Engineer: The target is a bacterial general stress protein FMN-binding split barrel domain-containing protein.

Target sequence: MMQLTLASLAEKMKDIDFAMLSTHADDGQIGARPMSNNRDVAYGGDSYYFTTEDTLMVKDIERDPRVGLSFQGRTGLLKQNPLFIAVEGRADLIRDRDAFEAHWNSDLQGWFEEGPDTPGLVMIRVHAERAHVWDGENEAEMELG

Starting binder: GEERERARRLAEYIVDRAIELGDHASLASAFNIAQVMKEDYGDDAEFYMKLIRRLVKAFHKLF

A model of the two together, with the target as the first chain:
Amino acid sequence: MMQLTLASLAEKMKDIDFAMLSTHADDGQIGARPMSNNRDVAYGGDSYYFTTEDTLMVKDIERDPRVGLSFQGRTGLLKQNPLFIAVEGRADLIRDRDAFEAHWNSDLQGWFEEGPDTPGLVMIRVHAERAHVWDGENEAEMELG
Amino acid sequence: GEERERARRLAEYIVDRAIELGDHASLASAFNIAQVMKEDYGDDAEFYMKLIRRLVKAFHKLF
């Protein structure tokens, strides 16, 4: 049984470009879509994503902040051991301009050409409450709050 | 080269079809295929990211 710490979890996440964000959609359905991870910042228990007011994910989170994040690492034809990470968490919607600048990175310019002044910009903060890791045949879980 | 260009055209076709269909399964399949094909594009990170951004934006519009 491997031991999972915030530091080892962060190390496992560092090269994963996208996570699937799962939300409570209308009619009790599960909505899910890929979100771009900021690999320039070591994971500390929170994940930050940018989107816009006119998306279903924002409506879903306003209705119910409980979310999931799914990460898959070491993907590709030549990789040996799969890595899966599931996070159970809660999302906050942040609309503060100073917060946008604090979490902005150069890769986001390709997603949002107008930068932090993009009309309708919203930042999603997902606070992890529990993480589960499957790393090859090893499995672990940790509480983060 | 010629094989790199064919890979890019195939990836664009797959993505165009998925966006046209607009359902979750088609978009998810195209997203996975585009990532798996990343090495076939050569060292064209700009092409890869433009393709991925098109898919993700379609996802965000619909789901």

Analyst: All structures and outcomes here are computed rather than measured, with each predicted complex judged at its interface.

Engineer: The first step is Gln35His, in the binder's second helix, where the glutamine only grazes target Phe18. What happens?

Analyst: It is predicted to diminish binding. Histidine does pack against Phe18, so the contacts don't explain the loss. The starting design remains the reference, the best so far, on which each step builds.

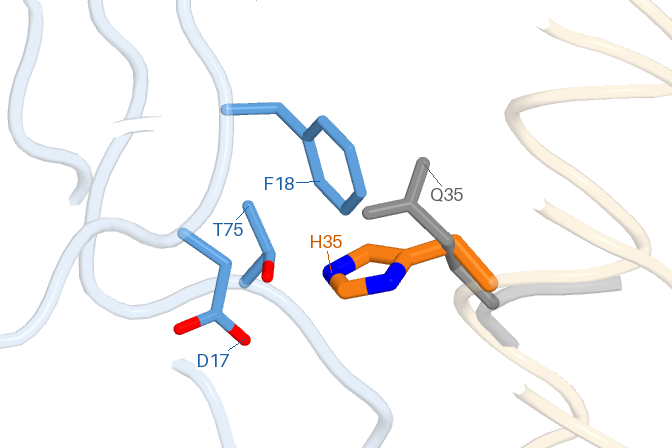
Gln35His, with the old side chain gray, the new one orange, and target Asp17, Phe18 and Thr75 blue. In every panel, a dashed line is a polar contact in that particular model; the text counts only contacts that most of the models share.

Engineer: In the third helix, Arg53 lies against target Gly110 and Trp111. What about Arg53Ser?

Analyst: This substitution is predicted to diminish binding. Serine keeps Trp111 but loses Gly110, probably for lack of reach, and a new contact between binder Val36 and target Leu77 doesn't compensate.

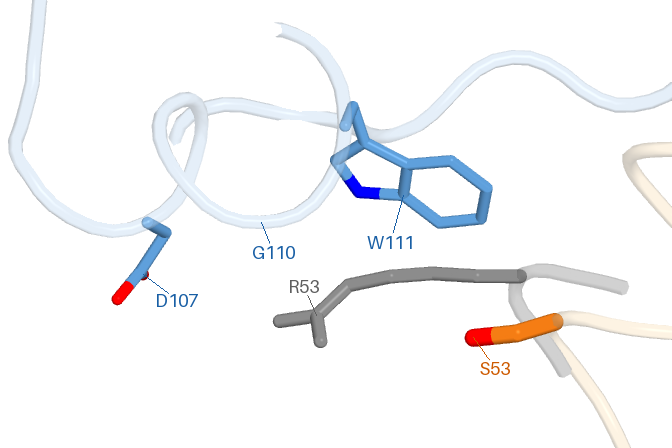
Arg53Ser with target Asp107, Gly110 and Trp111.

Engineer: And Leu62Asp? That leucine ends the third helix and just brushes target Leu56.

Analyst: Binding is predicted to diminish. Aspartate makes the same faint contact, so the cost may lie in its negative charge, which is generally unfavorable at a helix's C-terminal end.

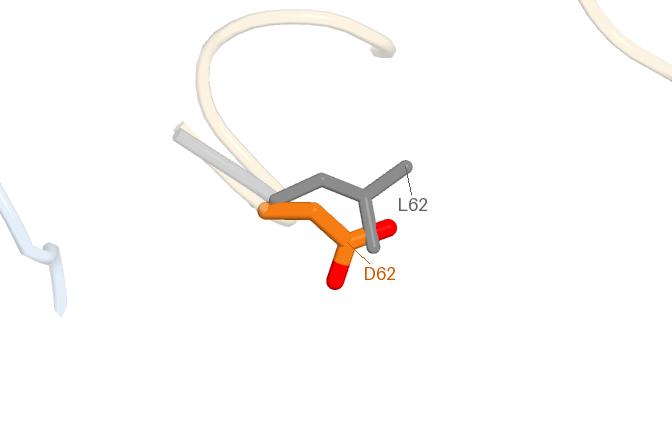
Leu62Asp, with no target residue close enough to draw.

Engineer: Binder His60, in the third helix, packs against target Arg33, Met35 and Met57 and hydrogen-bonds to the Pro34 backbone. How does His60Ser fare?

Analyst: It is predicted to diminish binding sharply. Serine loses the hydrogen bond and only skims target Arg33, Thr55 and Met57. Binder Val36 and Lys38 pick up target Leu77 and Asp17, respectively, but apparently cannot replace a ring that both fills space and bonds.

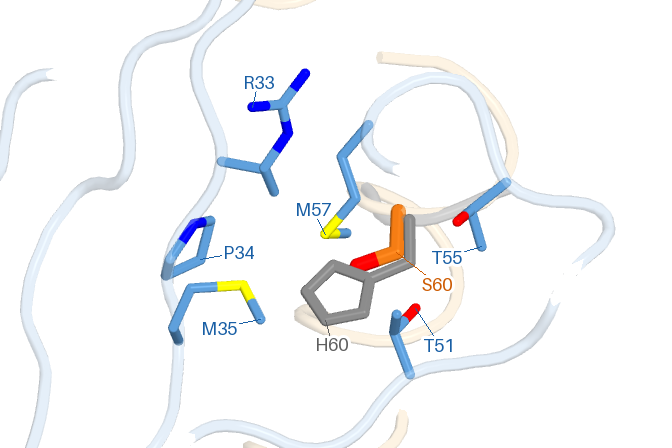
His60Ser with target Arg33, Pro34, Met35 and Met57.

Engineer: Tyr48Arg replaces a third-helix tyrosine in light contact with target Phe18. The result?

Analyst: The prediction is diminished binding. Arginine finds no lasting partner, which suggests that even a glancing aromatic ring suits Phe18 better than a charge.

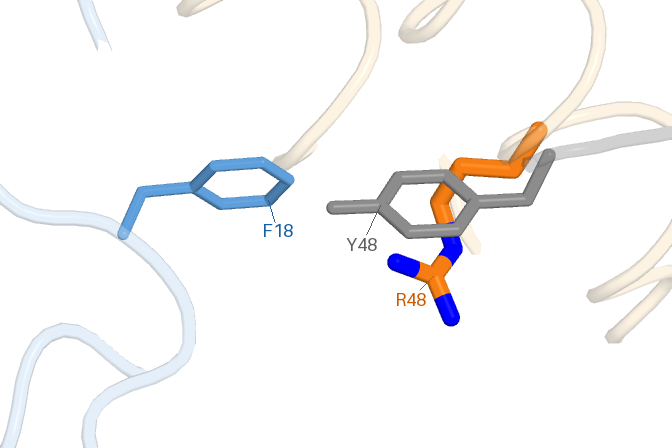
Tyr48Arg with target Phe18.

Engineer: The binder's terminal Phe63 hydrogen-bonds through its backbone to target Arg33. What does Phe63Leu do?

Analyst: It is predicted to diminish binding greatly. That bond survives, and binder Lys38 and Met49 gain target Asp17 and Phe18. However, binder His24 loses its bond to target Ala32, and binder Phe59 comes off Arg33. The ring may hold these neighbors in position.

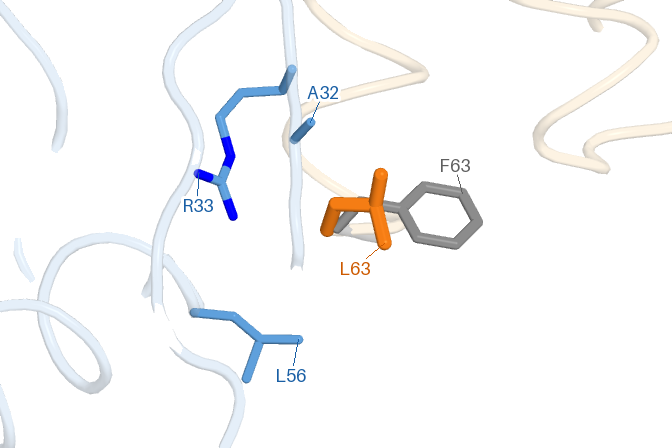
Phe63Leu with target Ala32, Arg33 and Leu56.

Engineer: Back at the leucine that brushes target Leu56, what about Leu62Asn?

Analyst: This is predicted to boost binding, and it becomes the reference. Asparagine still only grazes Leu56, but binder Glu39 gains a salt bridge to target Arg74, and binder Met49 settles against target Trp111. Given aspartate's result, a neutral amide may suit this helix end better and subtly shift the pose.

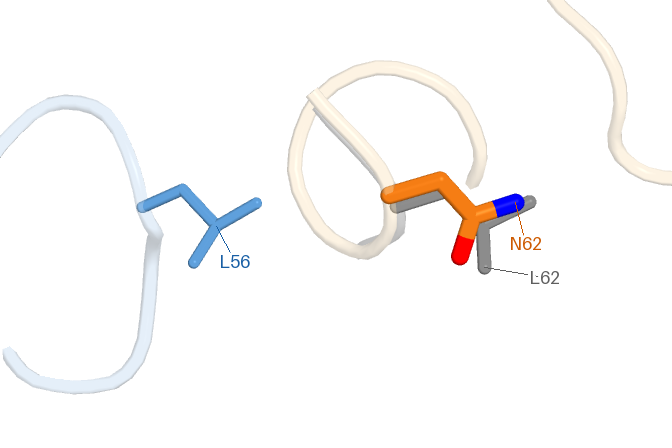
Leu62Asn with target Leu56.

Engineer: His24, in the binder's second helix, hydrogen-bonds to the backbone of target Ala32. How does His24Tyr compare?

Analyst: Predicted binding is about the same, so histidine stays. Tyrosine makes the same backbone contact, suggesting that either polar ring can serve, although the salt bridge to target Arg74 disappears.

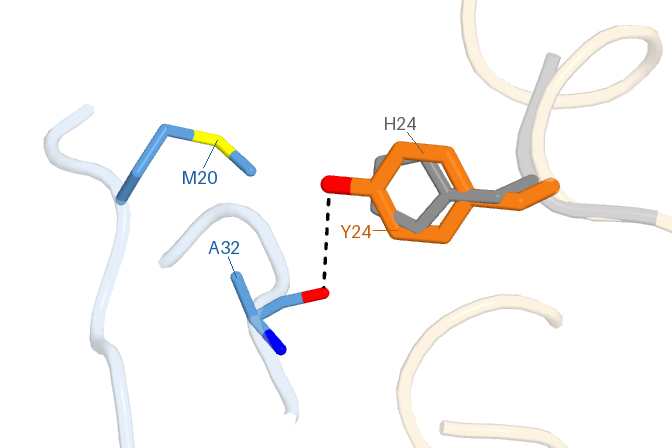
His24Tyr with target Met20 and Ala32.

Engineer: On the same helix, Phe31 rests against target Phe18 and Pro34. What follows from Phe31Val?

Analyst: Binding is predicted to diminish steeply. Valine holds no stable target contact, and the bridge to target Arg74 is lost. It is probably too short to span the two rings, so being hydrophobic is not enough.

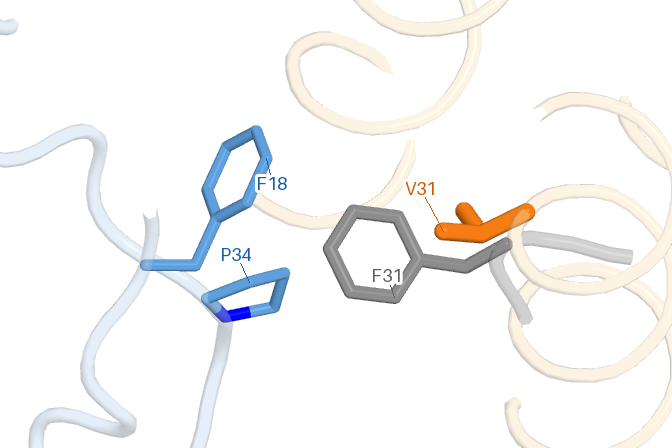
Phe31Val with target Phe18 and Pro34.

Engineer: And Phe59Leu, where the third-helix phenylalanine lies across target Arg33 and Pro34?

Analyst: Leucine is predicted to diminish binding. It keeps Pro34 but gives up Arg33. The smaller side chain likely leaves this patch less covered, even though binder Lys38 and Met49 gain target Asp17 and Phe18.

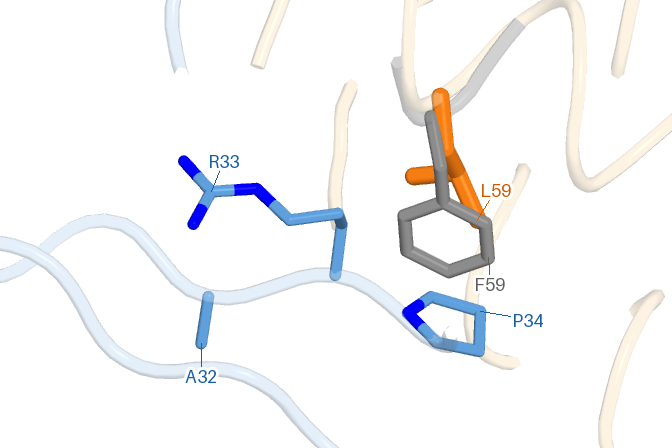
Phe59Leu with target Ala32, Arg33 and Pro34.

Engineer: What about Phe63Arg, at the residue whose backbone bonds to target Arg33?

Analyst: It is predicted to diminish binding severely. The variant cannot be placed reliably, so its contacts are unknown. Together with the leucine result, this suggests that the phenyl ring matters beyond the backbone bond.

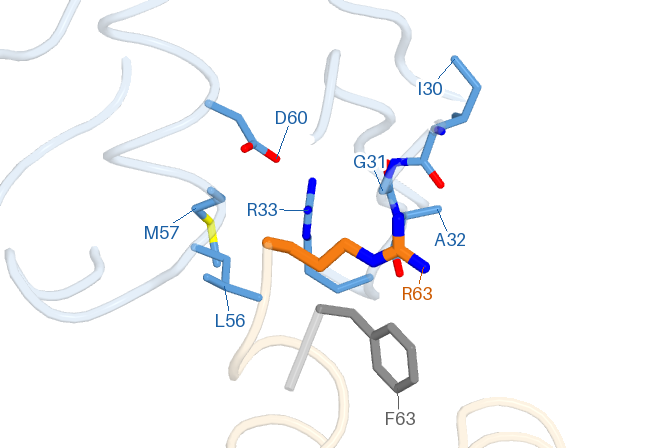
Phe63Arg laid onto the earlier design's pose, with target Ala32, Arg33, Leu56 and Met57.

Engineer: Ala28, in the binder's second helix, has no consistent target contact. What does Ala28Met give?

Analyst: A predicted boost in binding, so it joins Leu62Asn in the reference. Methionine reaches target Met20, and its long, flexible side chain probably covers nonpolar surface that alanine leaves open.

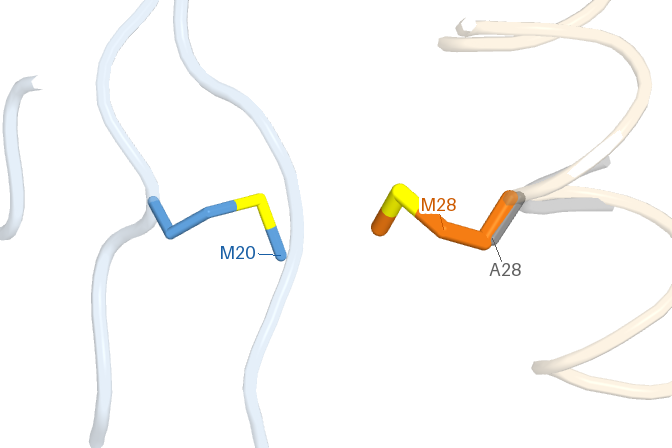
Ala28Met with target Met20.

Engineer: Ala34, on that helix, also lacks a regular partner. And Ala34Met?

Analyst: It leaves predicted binding essentially unchanged and is not kept. This methionine finds no partner either, so extra length seems useful only with target surface in reach.

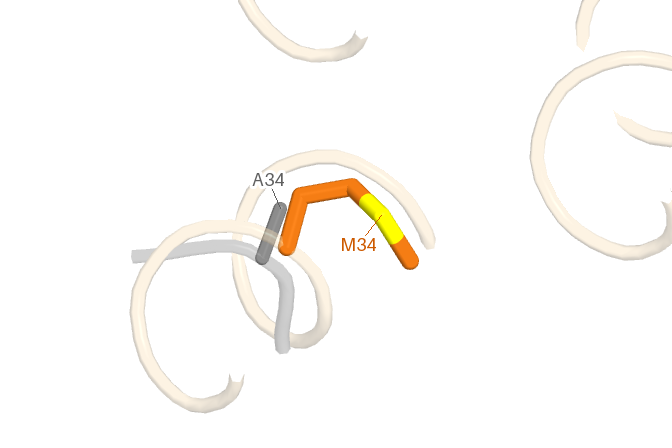
Ala34Met, with no target residue close enough to draw.

Engineer: Glu3Ile changes a first-helix residue with no sustained target contact. What is the effect?

Analyst: Binding is predicted to hold steady, and glutamate stays. Isoleucine doesn't engage the target either, presumably because this position lies outside the interface.

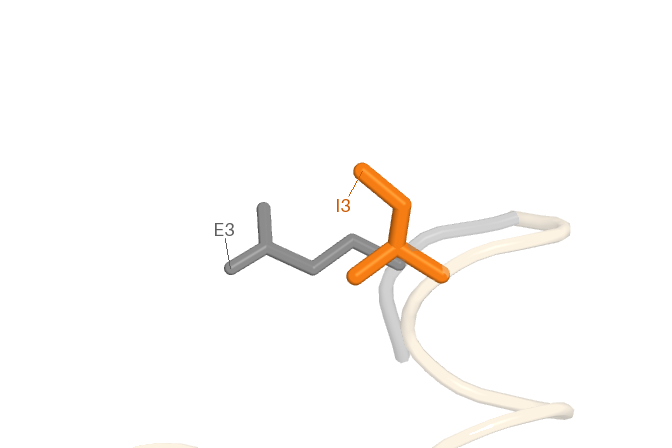
Glu3Ile, with no target residue near enough to show.

Engineer: Binder Phe59 still covers target Arg33 and Pro34. How does Phe59Leu fare in the current reference?

Analyst: This time predicted binding is about level, and the reference stands. Leucine again keeps only Pro34, but binder Met28 now packs there too. Ala28Met is the only difference between the two backgrounds, so that methionine plausibly makes up for the missing ring.

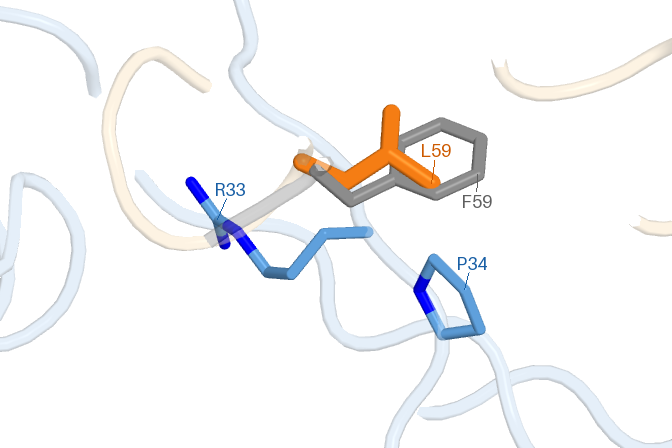
Phe59Leu with target Arg33 and Pro34.

Engineer: In the third helix, Ile52 sits against target Phe18. What about Ile52Arg?

Analyst: That substitution is predicted to diminish binding greatly. Arginine keeps Phe18 and forms a salt bridge with target Asp17, as does binder Lys38, while binder Met49 and Val56 gain Phe18. Yet binder Met49 loses its packing against target Trp111, and binder Lys57 loses its bond to that residue's backbone. The new charge may draw the helix toward Asp17 at the expense of more valuable contacts.

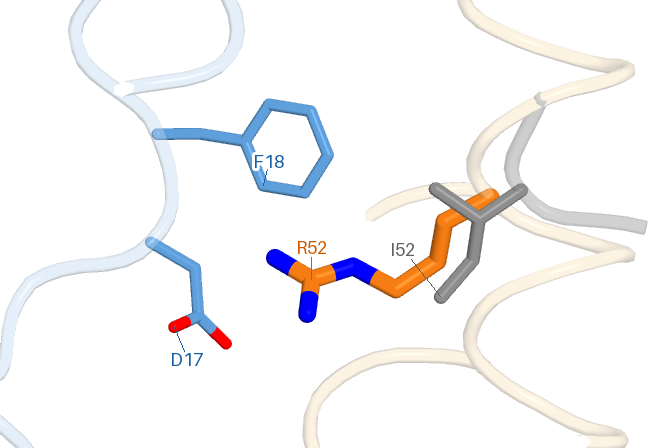
Ile52Arg with target Asp17 and Phe18.

Engineer: And Phe59Met, replacing the ring over target Arg33 and Pro34?

Analyst: Little change in binding is predicted, so phenylalanine stays. Like leucine, methionine holds only Pro34, and binder Met28 joins it there, probably compensating in the same way.

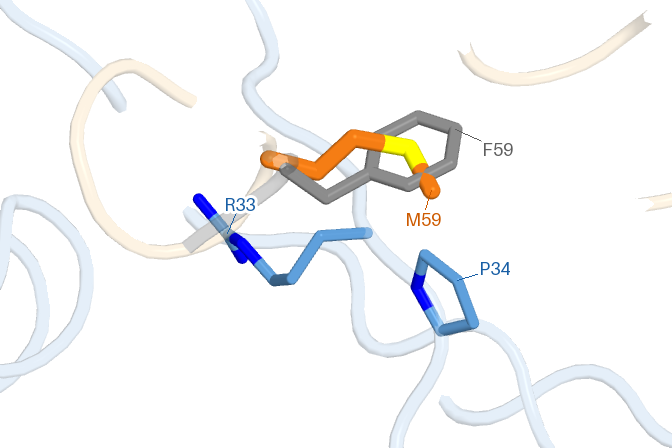
Phe59Met with target Arg33 and Pro34.

Engineer: Which design comes out best overall?

Analyst: Ala28Met/Leu62Asn, which is predicted to boost binding greatly over the start and has a confidently modelled interface.

Its sequence: GEERERARRLAEYIVDRAIELGDHASLMSAFNIAQVMKEDYGDDAEFYMKLIRRLVKAFHKNF

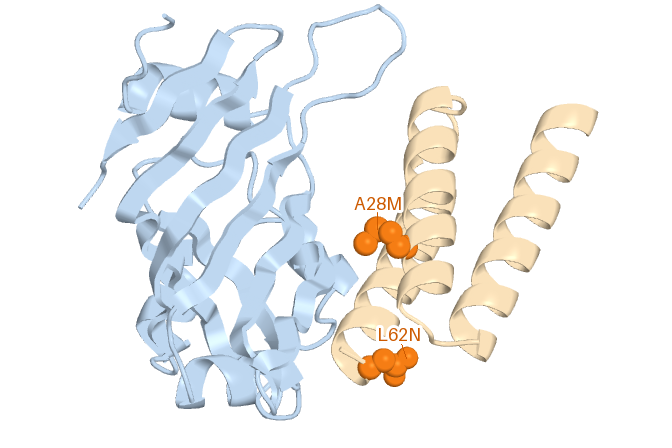
The final complex, with the target pale blue, the binder pale orange and the Ala28Met/Leu62Asn side chains as orange spheres.

Engineer: What does this target want from a binder?

Analyst: The predictions favor nonpolar coverage of target Phe18, Met20 and Pro34. On the binder, that means a large ring at 31, a hydrophobic side chain at 52 and a long, flexible one at 28. They also favor histidine at 60 for packing and hydrogen bonding, phenylalanine at 63, and neutral asparagine at 62. Binder Met49, Arg53, Val56 and Lys57 hold target Trp111, while binder Glu39 pairs with target Arg74. Binder position 24 accepts histidine or tyrosine, and 59 tolerates leucine or methionine with Met28 present.

They disfavor shrinking binder positions 31, 53, 60 or 63, and placing arginine at 48, 52 or 63, aspartate at 62, or histidine at 35. Added contacts, even salt bridges, do not ensure better predicted binding, especially when existing packing and backbone hydrogen bonds are lost.